The target is a bacterial uridylate kinase, the enzyme that phosphorylates UMP to UDP. The site is a largely hydrophobic helical surface, bordered by loops that offer backbone groups for hydrogen bonding.

Target sequence: MKRVLLKLSGEALMCKDTNLSIKQEMLDHFATEVKDAHSMGVQIALVVGAGNIIRGKTFAGANEETRIEGDYMGMLATIINSMALRSKMQSHGLDVRLQSALSMDQVAQLYIRDKALSGLEEGKILIFAGGTGNPFFTTDTAAALRASEINADALLKGTNVDGVYDKDPNEHADSKLIKEASFLDVINKELQVMDATAITMCKDQNIPIRVFNIHEPGNLRKVLAGEQLGTTISAAGAS

Starting minibinder, 66 residues: GKTPKQIAKKYAKEVTDAETNEEAMKKVLSKLSGLSLNQKIQIMAFALIKLVSLRNGFDFDFDFDD

Modelled complex:
């Protein structure tokens, strides 16, 4: 793979034990993984979610204005997570460009596709923040949109489980890791990967999705090296 | 008058004792009644940065007092 977009959940940054929204050890882990992957010559862009800072269910109310304000709060929270990740990556020696779909010139460059592309070609790490810049979309949909715009070879979803299972592995001892699935299989079987909008966008742009355990050291490098760990979602599906 | 950053800094400090970020930010938002969505977004952005900084002890290298 020459160019990838890596999506991380906001919850991946938190510490449940100390109730801290952003844990330095988790930032260090992801900076290390990205640095190792970048050393292979792969162009890397990132999107990080917001759930460690703002949870939509807790903020959402009954009326449309409260929903829209909550969605903007979630998009703003992705900027905060992205600032923290940029700072940690810079401390590891990476050259990072942070772009935001929401105008916040004091902390981020406005998202401009051509500047993102030139940054990737120059060997910069790109972090895309602010979601899509519009309410009603998830950070997974934002990741799919950005991956399409930069012509990524794959959308990588880094999770805390080994991939997509046919049923919840925490509740079912007989659950099986799905190694390969088609986009239509994911939609029709309602597999828990991403929201349907994100999956449909990747399907329409023919961008394969790789779901793997990013918390296991070295897994990002292994995926980029062509190892078949985790789940691959593509137009072909199971071969 | 006060800038969005100055307003945000004040309100974020007034709500640091809320149990969650969501509770704190709802209180900030209630103080912005009558403002446009765009004005609210600007103040909310700076307030959320300040609140997360205070709660995590994290310095985002962001100046609220320029």

The binder's third helix lies across target M73, L76 and I80, its second helix meets the target stretch from I53 to F59, and a phenylalanine-rich tail reaches target M83, A84 and V107. All structures and binding outcomes here come from computation rather than measurement. Each variant is made from the working design, the best so far, and compared with it.

The predicted affinity conferred by A45→L with L48→V trails far behind that of the starting design. Binder A45 originally touches target L76 and M104, while L48 nestles among target I53, I54, M73, L76, A77 and I80. The variant cannot be placed reliably on the target. Shifting bulk along the helix may spoil the fit, but this pair alone cannot assign blame.

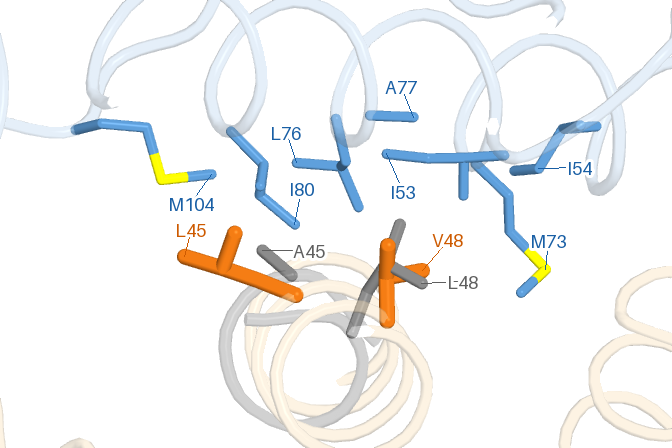
A45→L and L48→V, with old side chains in gray, new ones in orange and target residues, including L76, I80 and M104, in blue. Throughout, dashed lines are the polar contacts of just the one model drawn; the text goes by what most predictions agree on, which may be fewer bonds.

F62→N: essentially no change in predicted binding, and the mutation is not kept. The phenylalanine rests against target Q106 and V107, whereas asparagine finds no lasting partner, which suggests that this end of the tail contributes little.

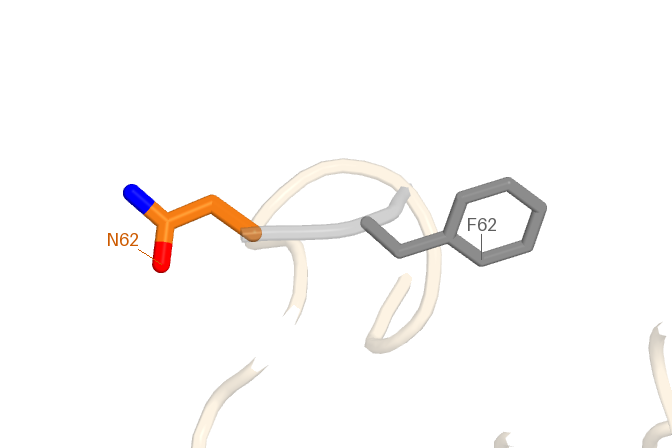
F62→N, with the old binder overlaid on the new pose.

K5→E with E22→L, compared with the working design, produces looser modelled binding. Binder K5 gives up its hydrogen bond to target Q106. Binder E22 has a salt bridge and a backbone hydrogen bond with target R55, while leucine only grazes the area. Either polar loss could be responsible.

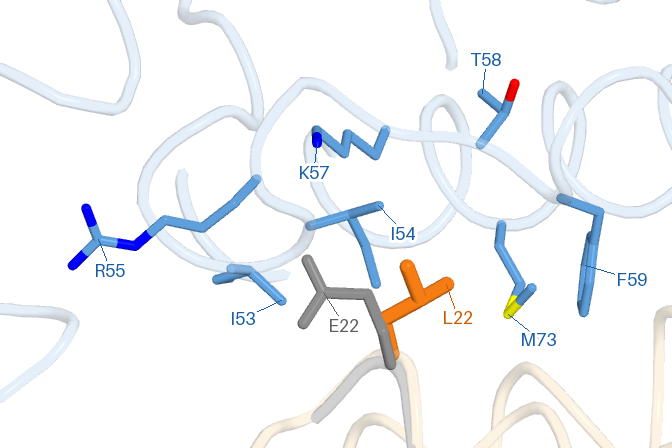
E22→L beside target I54, R55 and K57.

Predicted affinity for the E22→M variant goes down. Methionine lies against target R55 and F59 but makes neither the hydrogen bond nor the salt bridge. Nonpolar contact seems a poor substitute for a carboxylate here.

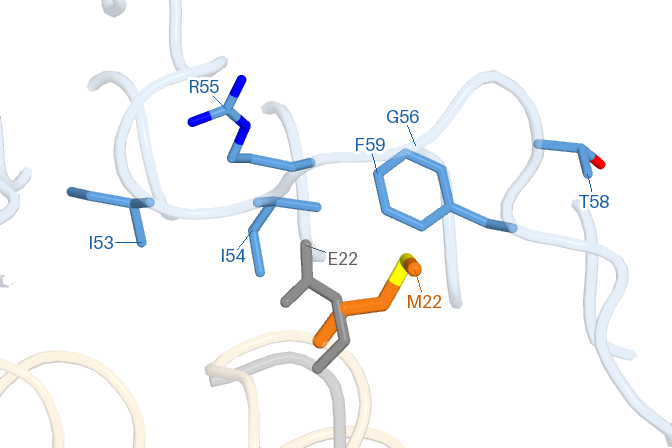
E22→M beside target R55, T58 and F59.

The computed affinity conferred by I41→V with L48→Y falls far short of the working design's. Binder I41 normally covers target Y72 and L76, and L48 fills the middle of the site. No dependable binding mode emerges for the variant. Tyrosine may be too bulky for that space, although the smaller valine could also contribute.

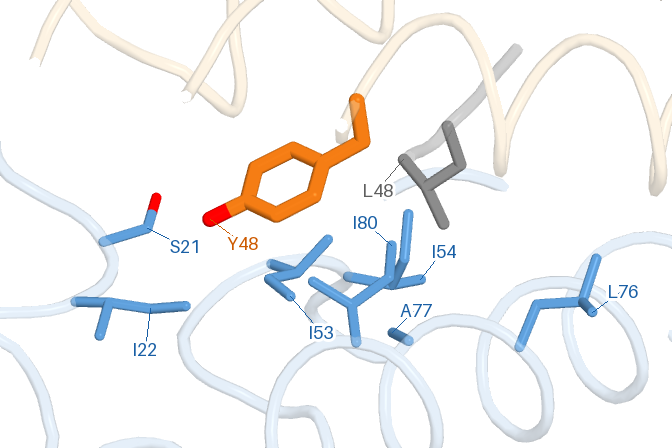
L48→Y among target I53, I54, L76 and I80.

L29→D with F46→W: a much worse predicted binder. Tryptophan extends the phenylalanine's contact with target Q106 to M104 and V107. Aspartate, however, puts a negative charge beside target E69, where the leucine normally sits. Repulsion is a plausible cause, though neither mutation is tested alone.

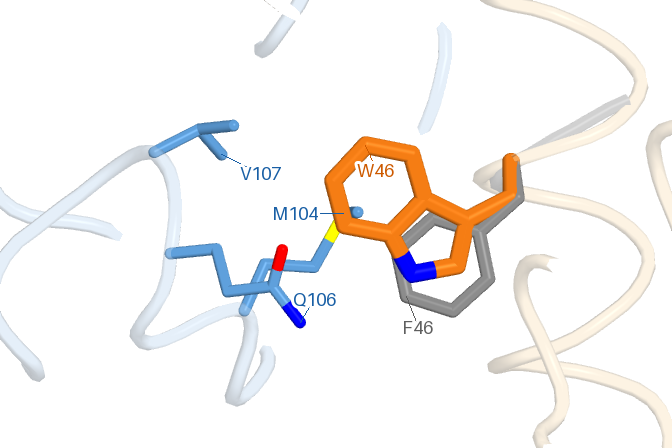
F46→W near target M104, Q106 and V107.

R55→F in the binder produces far looser predicted binding than the working design. Both arginine and phenylalanine merely brush target L20, so the contacts do not explain the drop.

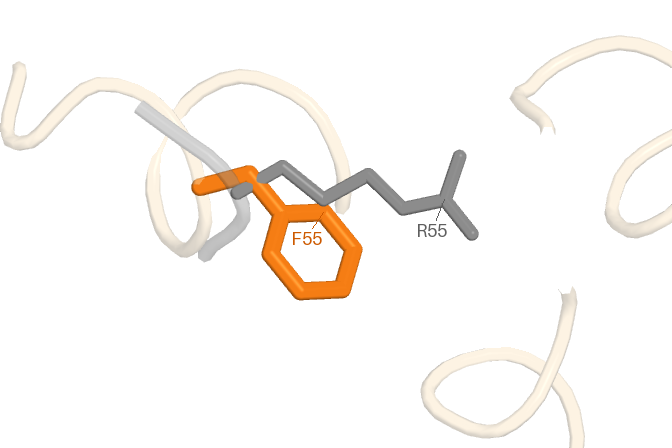
The binder's R55→F mutation.

Predicted affinity for the E22→D variant goes up, and it becomes the working design. The shorter side chain gives up the salt bridge to target R55 but keeps the bond to its backbone, adding hydrogen bonds to the target's G56 backbone and to T58. Together with the leucine and methionine results, this suggests that well-placed hydrogen-bond acceptors matter more here than charge pairing.

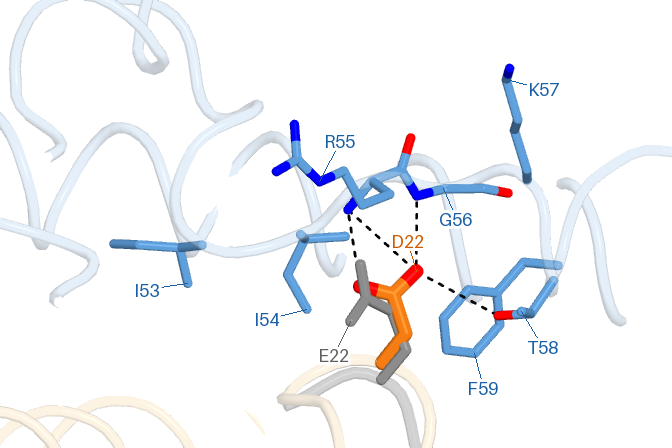
E22→D beside target R55, G56 and T58.

The expected affinity conferred by N21→V with F60→I is far below that of the working design. Valine touches target I53 but cannot make asparagine's hydrogen bond to its backbone. Binder F60 spans target I80, M83 and A84, of which isoleucine reaches only M83. Binder D22 also loses its bond to target G56, so the damage may have several sources.

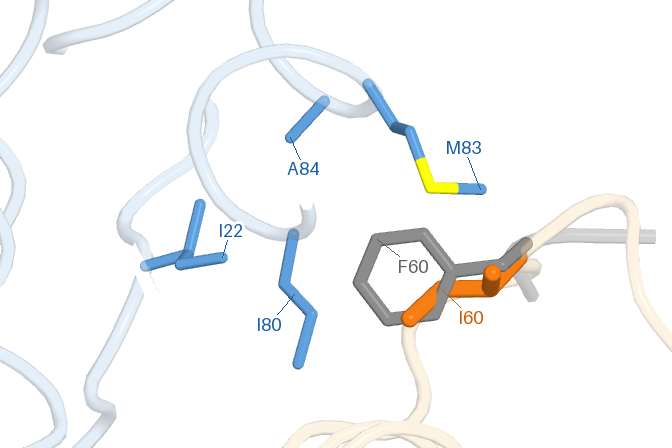
F60→I near target I80, M83 and A84.

R55→H in the binder: much weaker predicted binding. Histidine, like arginine, hardly reaches target L20, and the small contact shifts elsewhere offer no clear explanation. With phenylalanine also faring badly, the arginine may matter through its charge or by supporting the binder's own structure.

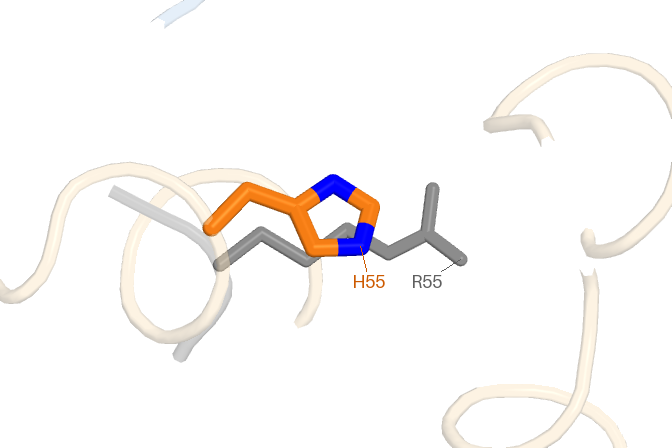
The binder's R55→H mutation.

N21→D with N56→D, compared with the working design, produces far looser modelled binding. Binder N21 originally hydrogen-bonds to the backbone of target I53, and N56 to that of target S21 and I22. The variant has no trustworthy placement. Aspartate lacks asparagine's hydrogen-bond donor and adds a charge, which may be unwelcome at either position.

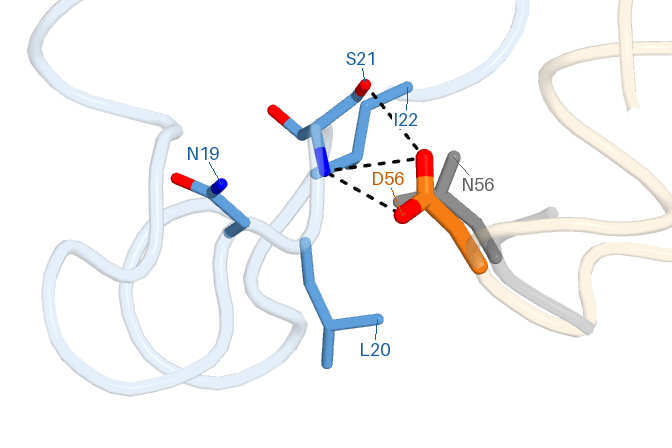
N56→D beside target L20, S21 and I22.

Predicted affinity for the F58→R variant falls. The binder's ring sits among target I22, Q24, L27 and A84, while arginine makes no sustained contact. This mostly nonpolar patch probably offers little to a charged side chain.

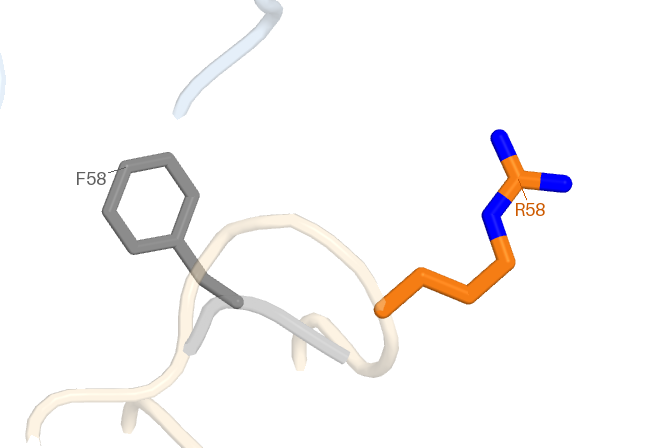
F58→R, with the old binder overlaid on the new pose.

The predicted affinity conferred by A45→L exceeds that of the working design, and the mutation is carried forward with E22→D. Leucine retains alanine's contacts with target L76 and M104 and also reaches I79 and I80, apparently filling spare hydrophobic space. Binder I41 and I49 gain contacts too, although L48 loses some. This points to L48→V, or the combination, as the problem in the earlier pairing with A45→L.

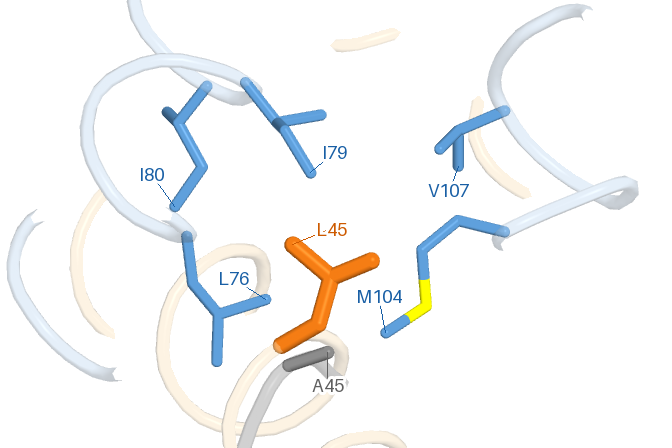
A45→L among target L76, I79, I80 and M104.

N21→Y with M44→S: a better predicted binder, and both mutations join the working design. Tyrosine keeps a hydrogen bond to target S21 and exchanges the bond to the target's I53 backbone for packing against that residue. Serine still touches target M73 but loses methionine's reach to L76. Binder D22 also gains a bond to the backbone of target K57. The benefit cannot be assigned to either mutation alone.

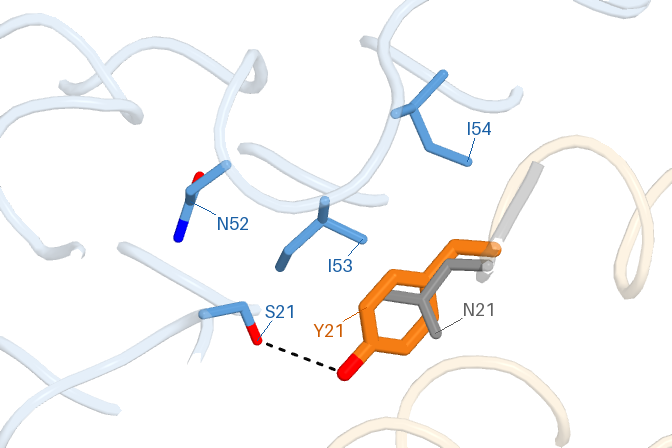
N21→Y beside target S21 and I53.

K26→L with N38→Q produces modelled binding roughly equivalent to the working design's, and neither is kept. Lysine bonds to the backbone of target T58 and leans on F59, whereas leucine simply packs against both. Binder position 38 has no consistent target partner with either side chain.

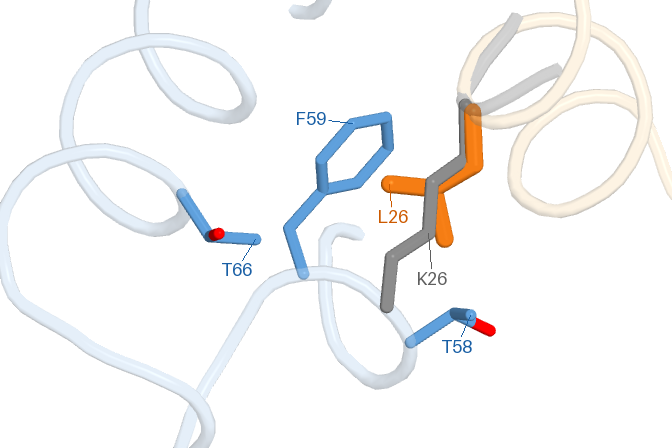
K26→L near target T58, F59 and T66.

Predicted affinity for the M25→R variant drops sharply. Binder M25 rests against target M73, and with arginine in its place no reliable arrangement of the complex is found. A long, charged side chain is probably hard to accommodate at this nonpolar contact.

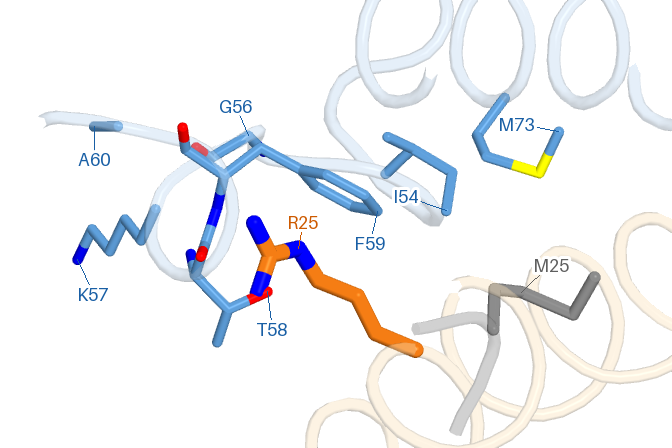
M25→R near target I54, F59 and M73, with the variant overlaid on the earlier design's pose.

The computed affinity conferred by K26→L on its own about equals that of the working design, which retains lysine. Leucine again replaces the hydrogen bond with packing against target T58 and F59, apparently an even trade.

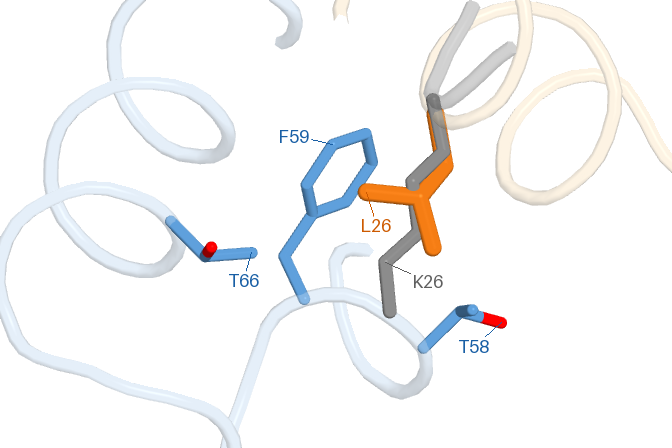
K26→L alone, beside target T58, F59 and T66.

The best design overall carries N21→Y, E22→D, M44→S and A45→L. It is predicted to bind far better than the starting design, and its interface is modelled with confidence.

Final sequence: GKTPKQIAKKYAKEVTDAETYDEAMKKVLSKLSGLSLNQKIQISLFALIKLVSLRNGFDFDFDFDD

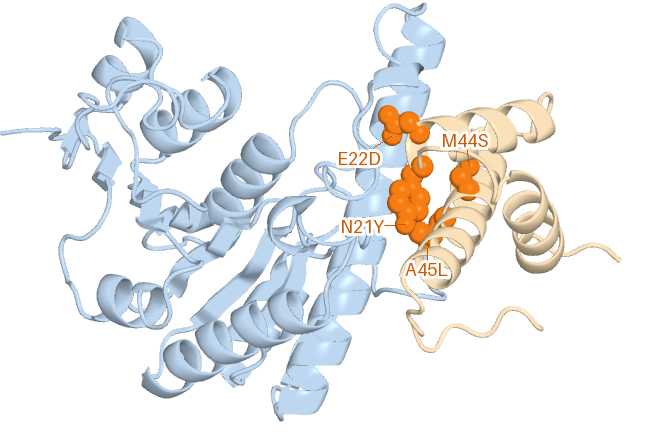
The whole final complex, with the target in pale blue, the binder in pale orange and the side chains that differ from the start as orange spheres.

Against this target, the predictions favor a hydrophobic face on the binder's third helix, where I41, L45, L48, I49 and V52 cover the surface around target L76 and I80. Leucine suits position 45 better than alanine. It is also the safest choice at 48, although valine and tyrosine there are tested only alongside other mutations. Binder M25 against target M73, and the rings of binder F58 and F60 near target A84, extend this nonpolar contact.

At the bordering loops, the predictions favor well-placed hydrogen bonds: aspartate at binder position 22 for the backbone of target R55 to K57, and asparagine at 56 for that of target S21 and I22. Tyrosine at binder position 21 and serine at 44 are favored as a pair, and binder R55 is worth keeping even though it makes little contact. Binder positions 26, 38 and 62 tolerate the substitutions tried. The changes to avoid in the binder are nonpolar side chains at 22 and arginine at 25 or 58, and, on the weaker evidence of paired mutations, aspartate at 21 or 56 and a negative charge at 29 beside target E69.